# Nanobody substitutions against a Buchnera nuclease

The target is a putative pre-16S rRNA nuclease from Buchnera aphidicola, possibly just one domain of it.

Target sequence: MLILSFDFGTKNIGAAIGQNITYTAHALNSIKVIKGIPDWKKISYLIKYWMPKLIIVGYPLHMDGSKQKMTQKTIIFSKLLKKKYHIDVQLHDERLTTIEAKSILYTNGGYKKLKKKNIDSLSAALILESWFQKTKFKKI

The site combines helical residues (Tyr45, Lys48, Tyr49, Trp50), strand residues (including Leu2, Gln19, Thr24 and His26) and loop residues (including Met1, Ile21, Thr22, Leu28 and Met51 through Lys53).

Starting nanobody: QVQLQESGGGLVQPGGSLRLSCAASGDISSFNLMGWYRQSPGKQRELVATINSGGNTFHVYSVKGRFTISRENAKNAWYLQMNSLKPEDTGVYYCHAFDKYYGDSWGQGTQVTVSS

Structure prediction before any mutation:
């Protein structure tokens, strides 16, 4: 099952694609946001190309769990995705994945091939991999 | 469910070329997505390239410009042309298909070894 993930931002949206059978995610090119409007043509292309069964959107919170101003914009984005494409959308807590993304970039340069301009999409890949870990070992 | 079989793996020197083939047991014209994954020693199976029903392709950054996915509906097959091979490309290559009715199908894998 293919799963598309987004890391919503006011200037750029990180994107990644993953396979829940392999538990791996790959960063895609980021999506521009101009004056608060995402490039919906690019988003529609990704949906048509990958045909994801599920979309994961990073859920930005302060480290104490309280909502940020960006949290409300992310919820609106998630609702638009579901309304426009009729695909299930899940919000996933991203509080730790941004720290992990920076650590990976500094530690080994293993993401140098993704280019530093794709840092937002690296975060989207880590959000999706975090989601895989949560669901992979669900004992329920 | 559709059966998939890879061929074309082998041993090649760095800088060489290989062409992988995936043969499907059924009509591929209705497949939504066809692709190649690879598993390097000690790593998880990862995406390499895809092609959709419309002929649009995706290649991961590490193989872009060196690998080319293509398909041939008349032969119920798709291919991975691998040029300028590097030791890092060593691994087992799996073909994959997604169909909205049958879901995911996987081949058994073919070994590619790039060494001097």
């Amino acid at each position: 099952m293919l799963i598309l993930s987004f890391d919503f931002g006011t200037k750029n949206i990180g994107a990644a694609i993953g396979q829940n059978i392999t538990y791996t995610a790959h960063a895609l090119n980021s999506i521009k946001v101009i004056k608060g409007i995402p490039d919906w043509k690019k988003i529609s292309y990704l949906i048509k190309y990958w045909m994801p069964k599920l979309i994961i959107v990073g859920y930005p919170l302060h480290m104490d769990g309280s909502k940020q101003k960006m949290t409300q914009k992310t919820i609106i984005f998630s609702k638009l995705l579901k309304k426009k494409y009729h695909i299930d959308v899940q919000l996933h807590d991203e509080r730790l994945t941004t720290i992990e993304a920076k650590s990976i970039l500094y530690t080994n340069g293993g993401y140098k091939k993704l280019k530093k301009k794709n840092i937002d999409s690296l975060s989207a890949a880590l959000i999706l991999e975090s989601w895989f870990q949560k669901t992979k070992f669900k004992k329920i | 469910q559709v059966q998939l079989q890879e061929s074309g793996g082998g041993l090649v020197q760095p800088g060489g070329s290989l062409r992988l083939s995936c043969a499907a047991s059924g009509d591929i014209s209705s497949f939504n997505l066809m692709g190649w994954y690879r598993q390097s020693p000690g790593k998880q199976r990862e995406l390499v390239a895809t092609i959709n029903s419309g002929g649009n392709t995706f290649h991961v950054y590490s193989v872009k410009g060196r690998f080319t996915i293509s398909r041939e509906n008349a032969k119920n097959a798709w291919y991975l042309q691998m040029n300028s091979l590097k030791p890092e490309d060593t691994g087992v290559y799996y073909c994959h298909a997604f169909d909205k009715y049958y879901g995911d199908s996987w081949g058994q894998g073919t070994q590619v070894t790039v060494s001097s």

Numbering runs sequentially along each chain, without an antibody scheme, and all substitutions are in the nanobody. The structures and binding effects are model predictions, so experiments might show something different.

## 1. Positions 58 and 98

What does p.Phe58Lys/p.Phe98Met, in CDR2 and CDR3, do to the starting design?

It is predicted to impair binding, and the mutant cannot be placed reliably. Nanobody Phe58 rests against target Leu28, Tyr49 and Trp50, whereas Phe98 has no persistent contact. Putting a charge on that hydrophobic patch is a plausible cause. The starting design stays.

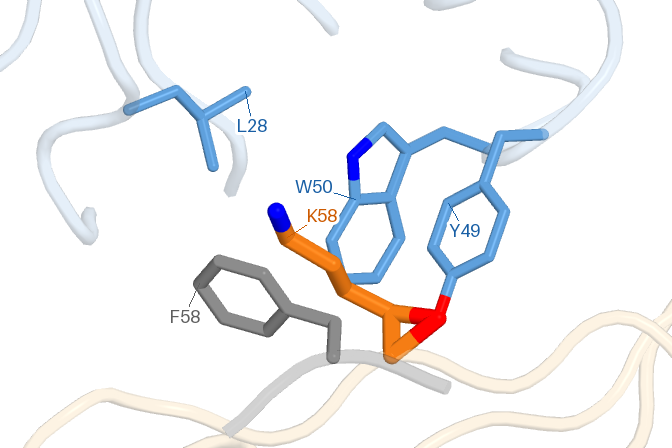
The p.Phe58Lys substitution beside target Leu28, Tyr49 and Trp50, with the old side chain gray, the new one orange and target residues blue. These views use one predicted model apiece and draw its polar contacts as dashes; the description keeps to bonds found in a majority of the models.

## 2. Positions 32, 56, 58 and 98

How does p.Asn32Arg/p.Asn56Phe/p.Phe58Asn/p.Phe98Asn, spanning all three CDRs, fare?

The mutant is predicted to bind worse, with an uncertain pose, and is dropped. In the starting nanobody, Asn32 touches target Met51 and Asn56 touches target Tyr49. A small, polar asparagine probably replaces the ring at 58 poorly, although any of the substitutions could contribute.

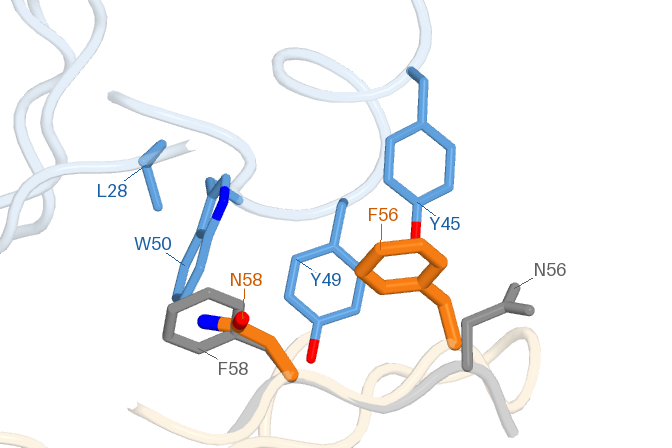
The p.Phe58Asn/p.Asn56Phe substitutions, overlaid on the earlier pose, with target Leu28, Tyr45, Tyr49 and Trp50.

## 3. Positions 54, 57, 98 and 100

What follows from p.Gly54Arg/p.Thr57Pro/p.Phe98Tyr/p.Lys100Ser, in CDR2 and CDR3?

The modelled interface improves greatly, making this the best design so far. Where Phe98 had no lasting contact, nanobody Tyr98 lies against target Met1, Leu2 and Met51 and hydrogen-bonds to the Met51 backbone. Its hydroxyl may anchor the ring. Ser100, unlike the lysine before it, forms a backbone hydrogen bond with target Lys53. Nanobody Asp104 and Trp106 also reach target Gln19, while Thr50 and Asn56 lose packing against target Tyr49.

The CDR2 substitutions offer no obvious benefit: Pro57 only grazes target Tyr49, as threonine did, and Arg54 brings a like charge near target Lys48. All four carry forward, with none tested alone.

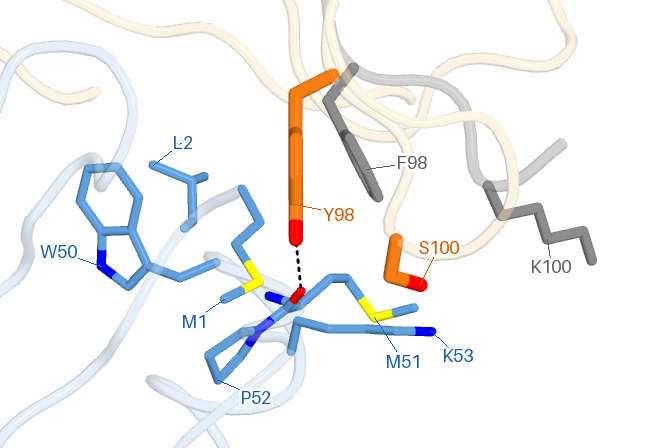
The p.Phe98Tyr/p.Lys100Ser substitutions with target Met1, Leu2 and Trp50 through Lys53.

## 4. Positions 32 and 52

What is the effect of p.Asn32Gln/p.Asn52Gly, in CDR1 and CDR2?

It is computed to be strongly unfavorable, and no dependable pose emerges. The nanobody's Asn32 and Asn52 sit against target Met51 and Tyr49, respectively. Lengthening one side chain while removing the other may spoil that fit. Both asparagines stay.

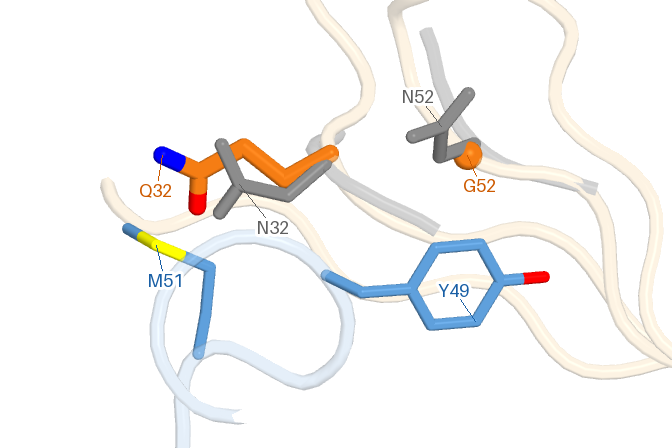
The p.Asn32Gln/p.Asn52Gly substitutions, overlaid on the earlier pose, with target Tyr49 and Met51.

## 5. Positions 51, 54, 56 and 58

How does CDR2 respond to p.Ile51His/p.Arg54Lys/p.Asn56Tyr/p.Phe58Leu?

The modelled interface deteriorates sharply and its geometry becomes uncertain, so mutant 3 stays. There, nanobody Phe58 spans target His26, Leu28, Tyr49 and Trp50, and Asn56 has a backbone hydrogen bond with target Tyr49. Leucine may cover less of the patch, and tyrosine may crowd it. Ile51 only brushes the target, and lysine at 54 keeps the positive charge.

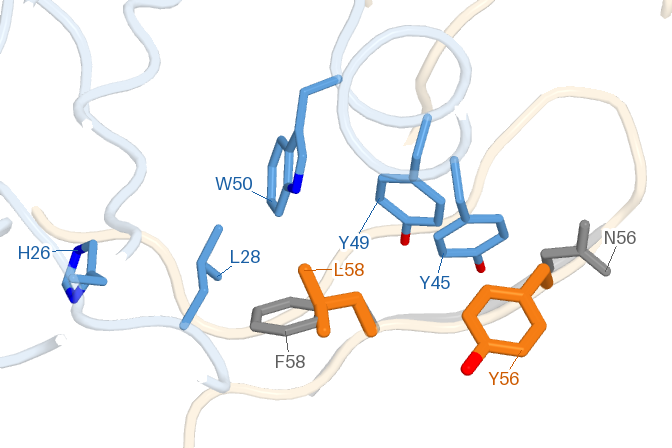
The p.Phe58Leu/p.Asn56Tyr substitutions with target His26, Leu28, Tyr45, Tyr49 and Trp50.

## 6. Positions 98 and 103

What happens in CDR3 with p.Tyr98Phe/p.Gly103Arg?

The pair is predicted to destabilize the complex severely, leaving no trustworthy pose, and is discarded. Phenylalanine lacks the hydroxyl that presumably links nanobody Tyr98 to the backbone of target Met51. Gly103 has no regular target contact, but arginine there could alter the loop, so this mutant cannot separate the two effects.

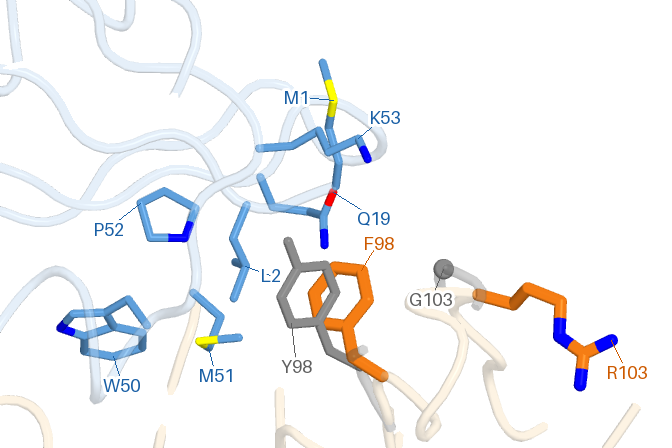
The p.Tyr98Phe/p.Gly103Arg substitutions, overlaid on the earlier pose, with target Met1, Leu2, Gln19 and Trp50 through Lys53.

## 7. Positions 58 and 98

How does p.Phe58Arg/p.Tyr98Phe compare with the best design so far?

It is predicted to bind far worse, with its placement unresolved. Arginine would bring a charge to the patch around target Leu28 and Trp50, while the nanobody again loses its hydroxyl at 98. Either could explain the result, and neither is kept.

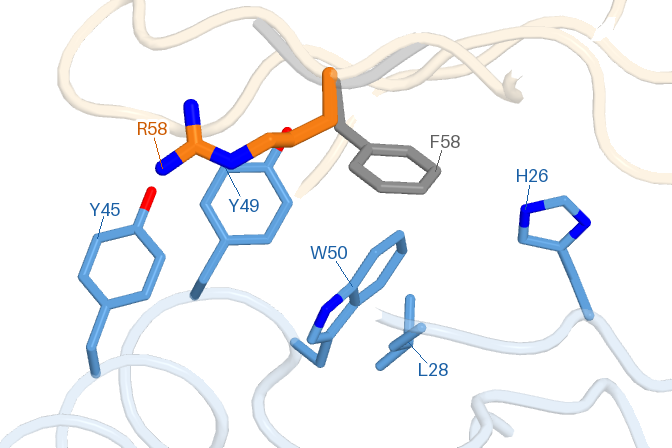
The p.Phe58Arg substitution, overlaid on the earlier pose, with target His26, Leu28, Tyr45, Tyr49 and Trp50.

## 8. Positions 58 and 100

What does p.Phe58Met/p.Ser100Asn do?

It is computed to be unfavorable and is set aside. Nanobody Met58 retains contact with target Tyr49 and Trp50 but loses His26 and Leu28, suggesting that a flexible chain covers this surface less well than a ring. Asn100 keeps the backbone hydrogen bond to target Lys53 and adds packing there. Other contacts disappear, including the packing of nanobody Tyr98 against target Met51.

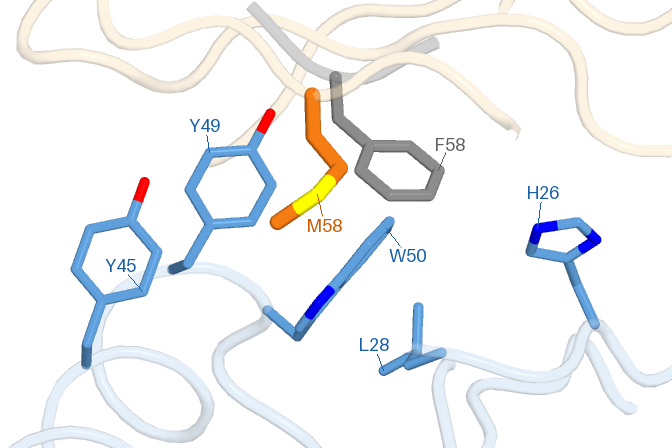
The p.Phe58Met substitution with target His26, Leu28, Tyr45, Tyr49 and Trp50.

## 9. Positions 56 and 58

What comes of p.Asn56Trp/p.Phe58Leu?

Binding is predicted to be greatly impaired, and the pose is unreliable. As in mutant 5, a bulky ring replaces nanobody Asn56 beside target Tyr49 while leucine replaces Phe58. Extra bulk at 56 apparently cannot compensate for the ring lost at 58, and may itself interfere. Mutant 3 stands.

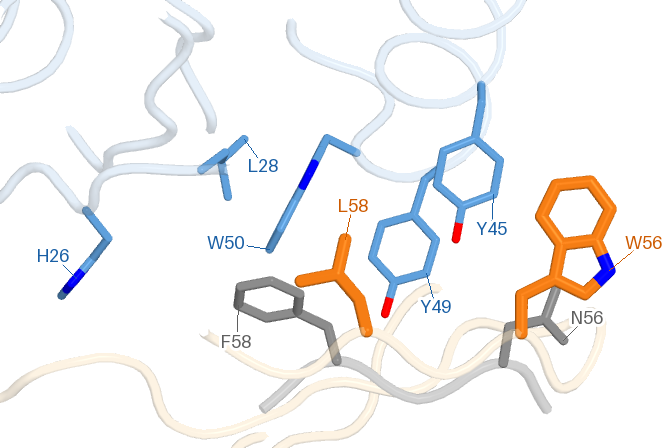
The p.Phe58Leu/p.Asn56Trp substitutions with target His26, Leu28, Tyr45, Tyr49 and Trp50.

## 10. Positions 50 and 54

Where does p.Thr50Phe/p.Arg54Gln, in CDR2, lead?

The modelled interface deteriorates badly, with no well-defined pose, so the pair is dropped. Nanobody Thr50 hydrogen-bonds to target Tyr49 and nestles against Trp50. Phenylalanine removes its hydroxyl and adds considerable bulk, which probably outweighs any relief from neutralizing position 54 near target Lys48.

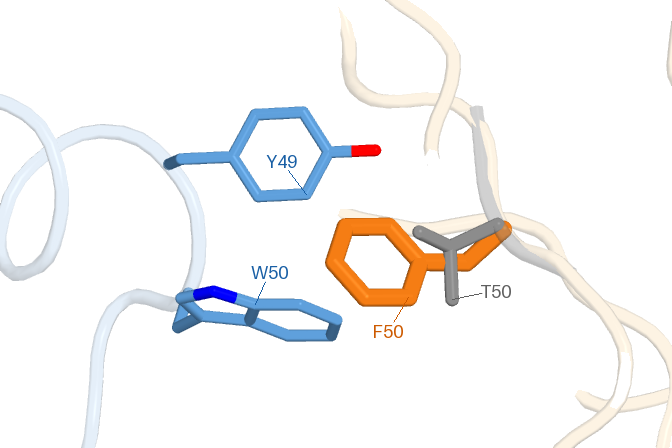
The p.Thr50Phe substitution, overlaid on the earlier pose, with target Tyr49 and Trp50.

## 11. Positions 51 and 98

How does p.Ile51Leu/p.Tyr98Gly fare?

This mutant is predicted to bind much worse and cannot be positioned with confidence. Glycine removes the whole side chain that meets target Met1, Leu2 and Met51. That seems a likelier cause than the conservative exchange at nanobody position 51, which hardly reaches target Tyr49. Neither is retained.

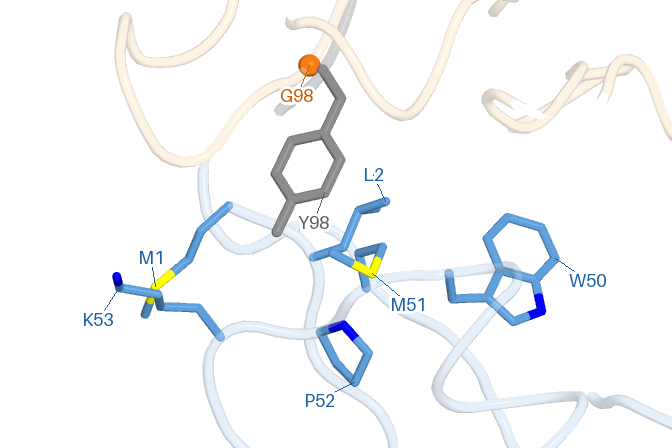
The p.Tyr98Gly substitution, overlaid on the earlier pose, with target Met1, Leu2 and Trp50 through Lys53.

## 12. Positions 50, 54, 58 and 104

What results from p.Thr50Lys/p.Arg54Tyr/p.Phe58Val/p.Asp104His?

The set is computed to be highly unfavorable, with a doubtful pose, and mutant 3 remains. Nanobody Asp104 hydrogen-bonds to target Gln19 and the Met1 backbone and touches Ile21, a role histidine may not fill. Meanwhile, a long lysine at 50 and a short valine at 58 probably fit poorly around target Tyr49 and Trp50. The causes cannot be separated.

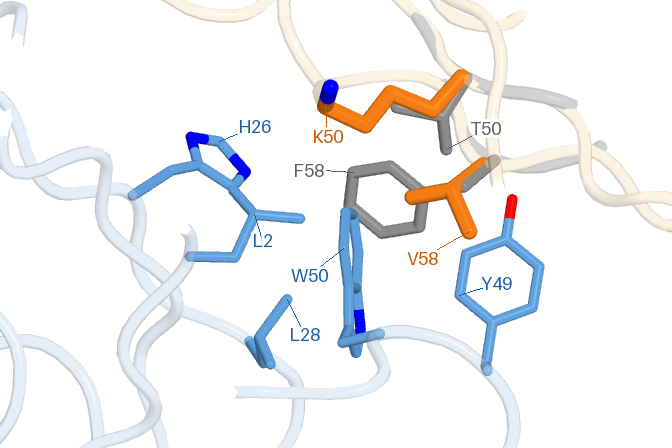
The p.Phe58Val/p.Thr50Lys substitutions, overlaid on the earlier pose, with target Leu2, His26, Leu28, Tyr49 and Trp50.

## 13. Positions 33 and 101

What is the effect of p.Leu33Ile/p.Tyr101Ser, in CDR1 and CDR3?

The pair is predicted to stabilize the complex, giving a new best design so far. Nanobody Ile33 keeps leucine's contact with target Tyr49 but trades Trp50 for Leu2. Neither residue at 101 engages the target consistently, although nanobody His96 gains a hydrogen bond to target Gln19. CDR3 may have settled differently, but the contacts do not show which substitution helps.

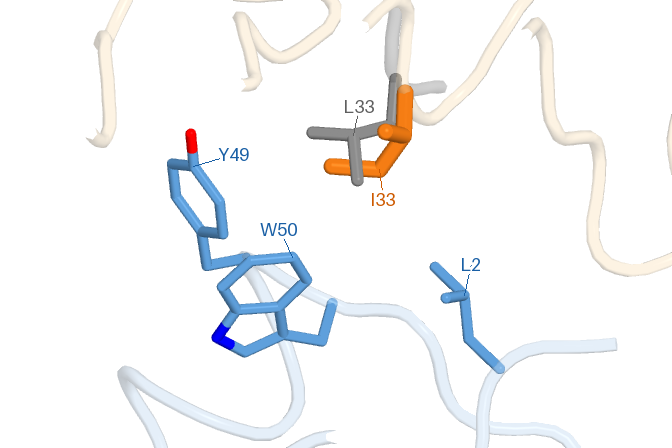
The p.Leu33Ile substitution with target Leu2, Tyr49 and Trp50.

## 14. Positions 50 and 96

What happens with p.Thr50Phe/p.His96Leu?

The mutant is predicted to bind far worse, without a credible pose. Both substitutions remove polar side chains that hydrogen-bond to the target: Thr50 to Tyr49, and His96 to Gln19. Together with mutant 10, this suggests that phenylalanine fits poorly at 50. Mutant 13 stays.

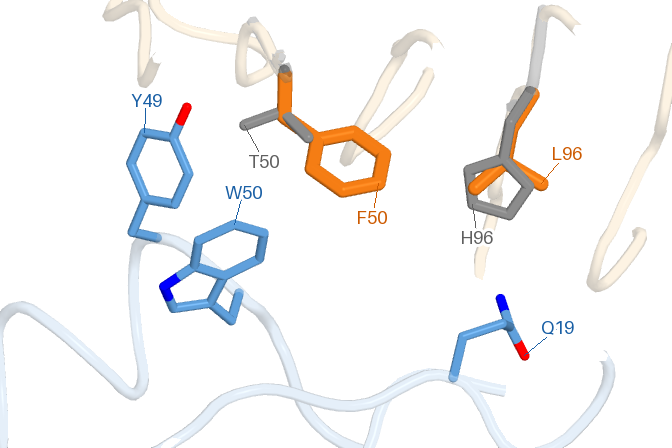
The p.Thr50Phe/p.His96Leu substitutions, overlaid on the earlier pose, with target Gln19, Tyr49 and Trp50.

## 15. Positions 33 and 103

How does p.Ile33Leu/p.Gly103Arg compare?

It is predicted to improve binding and is kept. The restored nanobody Leu33 returns from target Leu2 to Trp50, still touching Tyr49. Like glycine, Arg103 has no persistent contact, so any contribution is probably indirect. Nanobody Tyr98 gains a hydrogen bond to the target Leu2 backbone, Tyr102 meets target Met51, and Thr50 regains packing against target Tyr49. Nanobody Ser100 loses its bond to target Lys53, and Tyr37 its contact with target Thr22.

Since arginine is accommodated here, the lost hydroxyl becomes the likelier explanation for mutant 6, although the backgrounds differ.

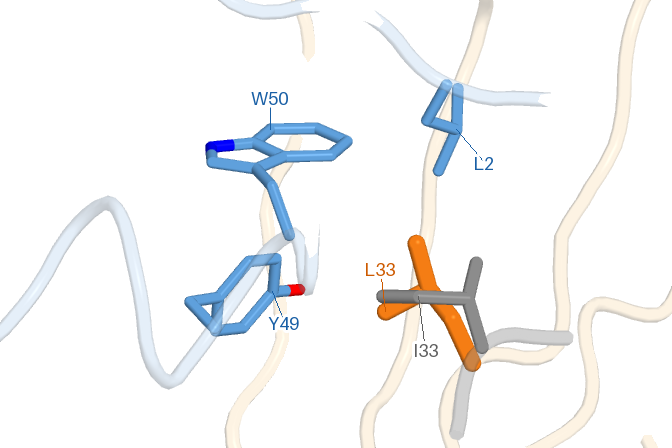
The p.Ile33Leu substitution with target Leu2, Tyr49 and Trp50.

## What the target wants from a binder

Mutant 15 is the best design overall. It carries p.Gly54Arg/p.Thr57Pro/p.Phe98Tyr/p.Lys100Ser/p.Tyr101Ser/p.Gly103Arg and is predicted to bind far better than the start, with a confidently modelled interface.

Final nanobody: QVQLQESGGGLVQPGGSLRLSCAASGDISSFNLMGWYRQSPGKQRELVATINSRGNPFHVYSVKGRFTISRENAKNAWYLQMNSLKPEDTGVYYCHAYDSSYRDSWGQGTQVTVSS

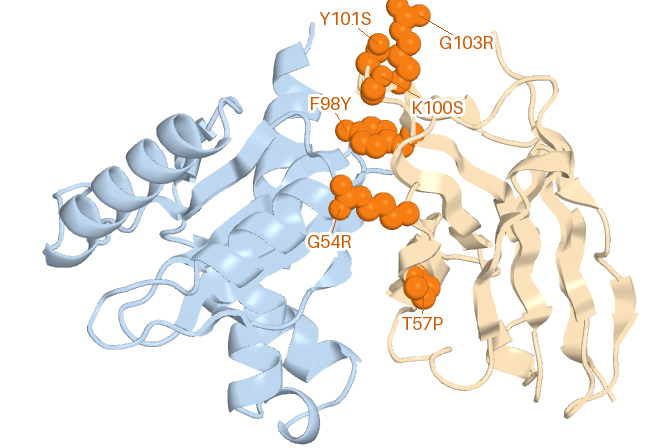
The whole final complex, with the target pale blue, the nanobody pale orange and side chains that differ from the start as orange spheres.

Around target Tyr49 and Trp50, the predictions favor phenylalanine at nanobody position 58, which also reaches target His26 and Leu28. They pair it with a small, hydrogen-bonding Thr50, compact asparagines at 52 and 56, and an aliphatic residue at 33.

At target Met1, Leu2 and Met51, they favor nanobody Tyr98, which combines ring packing with hydrogen bonds to the target backbone. Nanobody Tyr102 covers target Met51 through Lys53, while His96 and Asp104 provide polar partners for target Gln19. Framework residues 37, 44, 45 and 106 extend the interface across target Gln19, Thr22 and Thr24.

The predictions argue against replacing Phe58 with aliphatic, polar or charged residues, enlarging positions 50 or 56, and removing the hydroxyl or ring at 98. Because every mutant combines substitutions, these preferences are inferences from recurring patterns.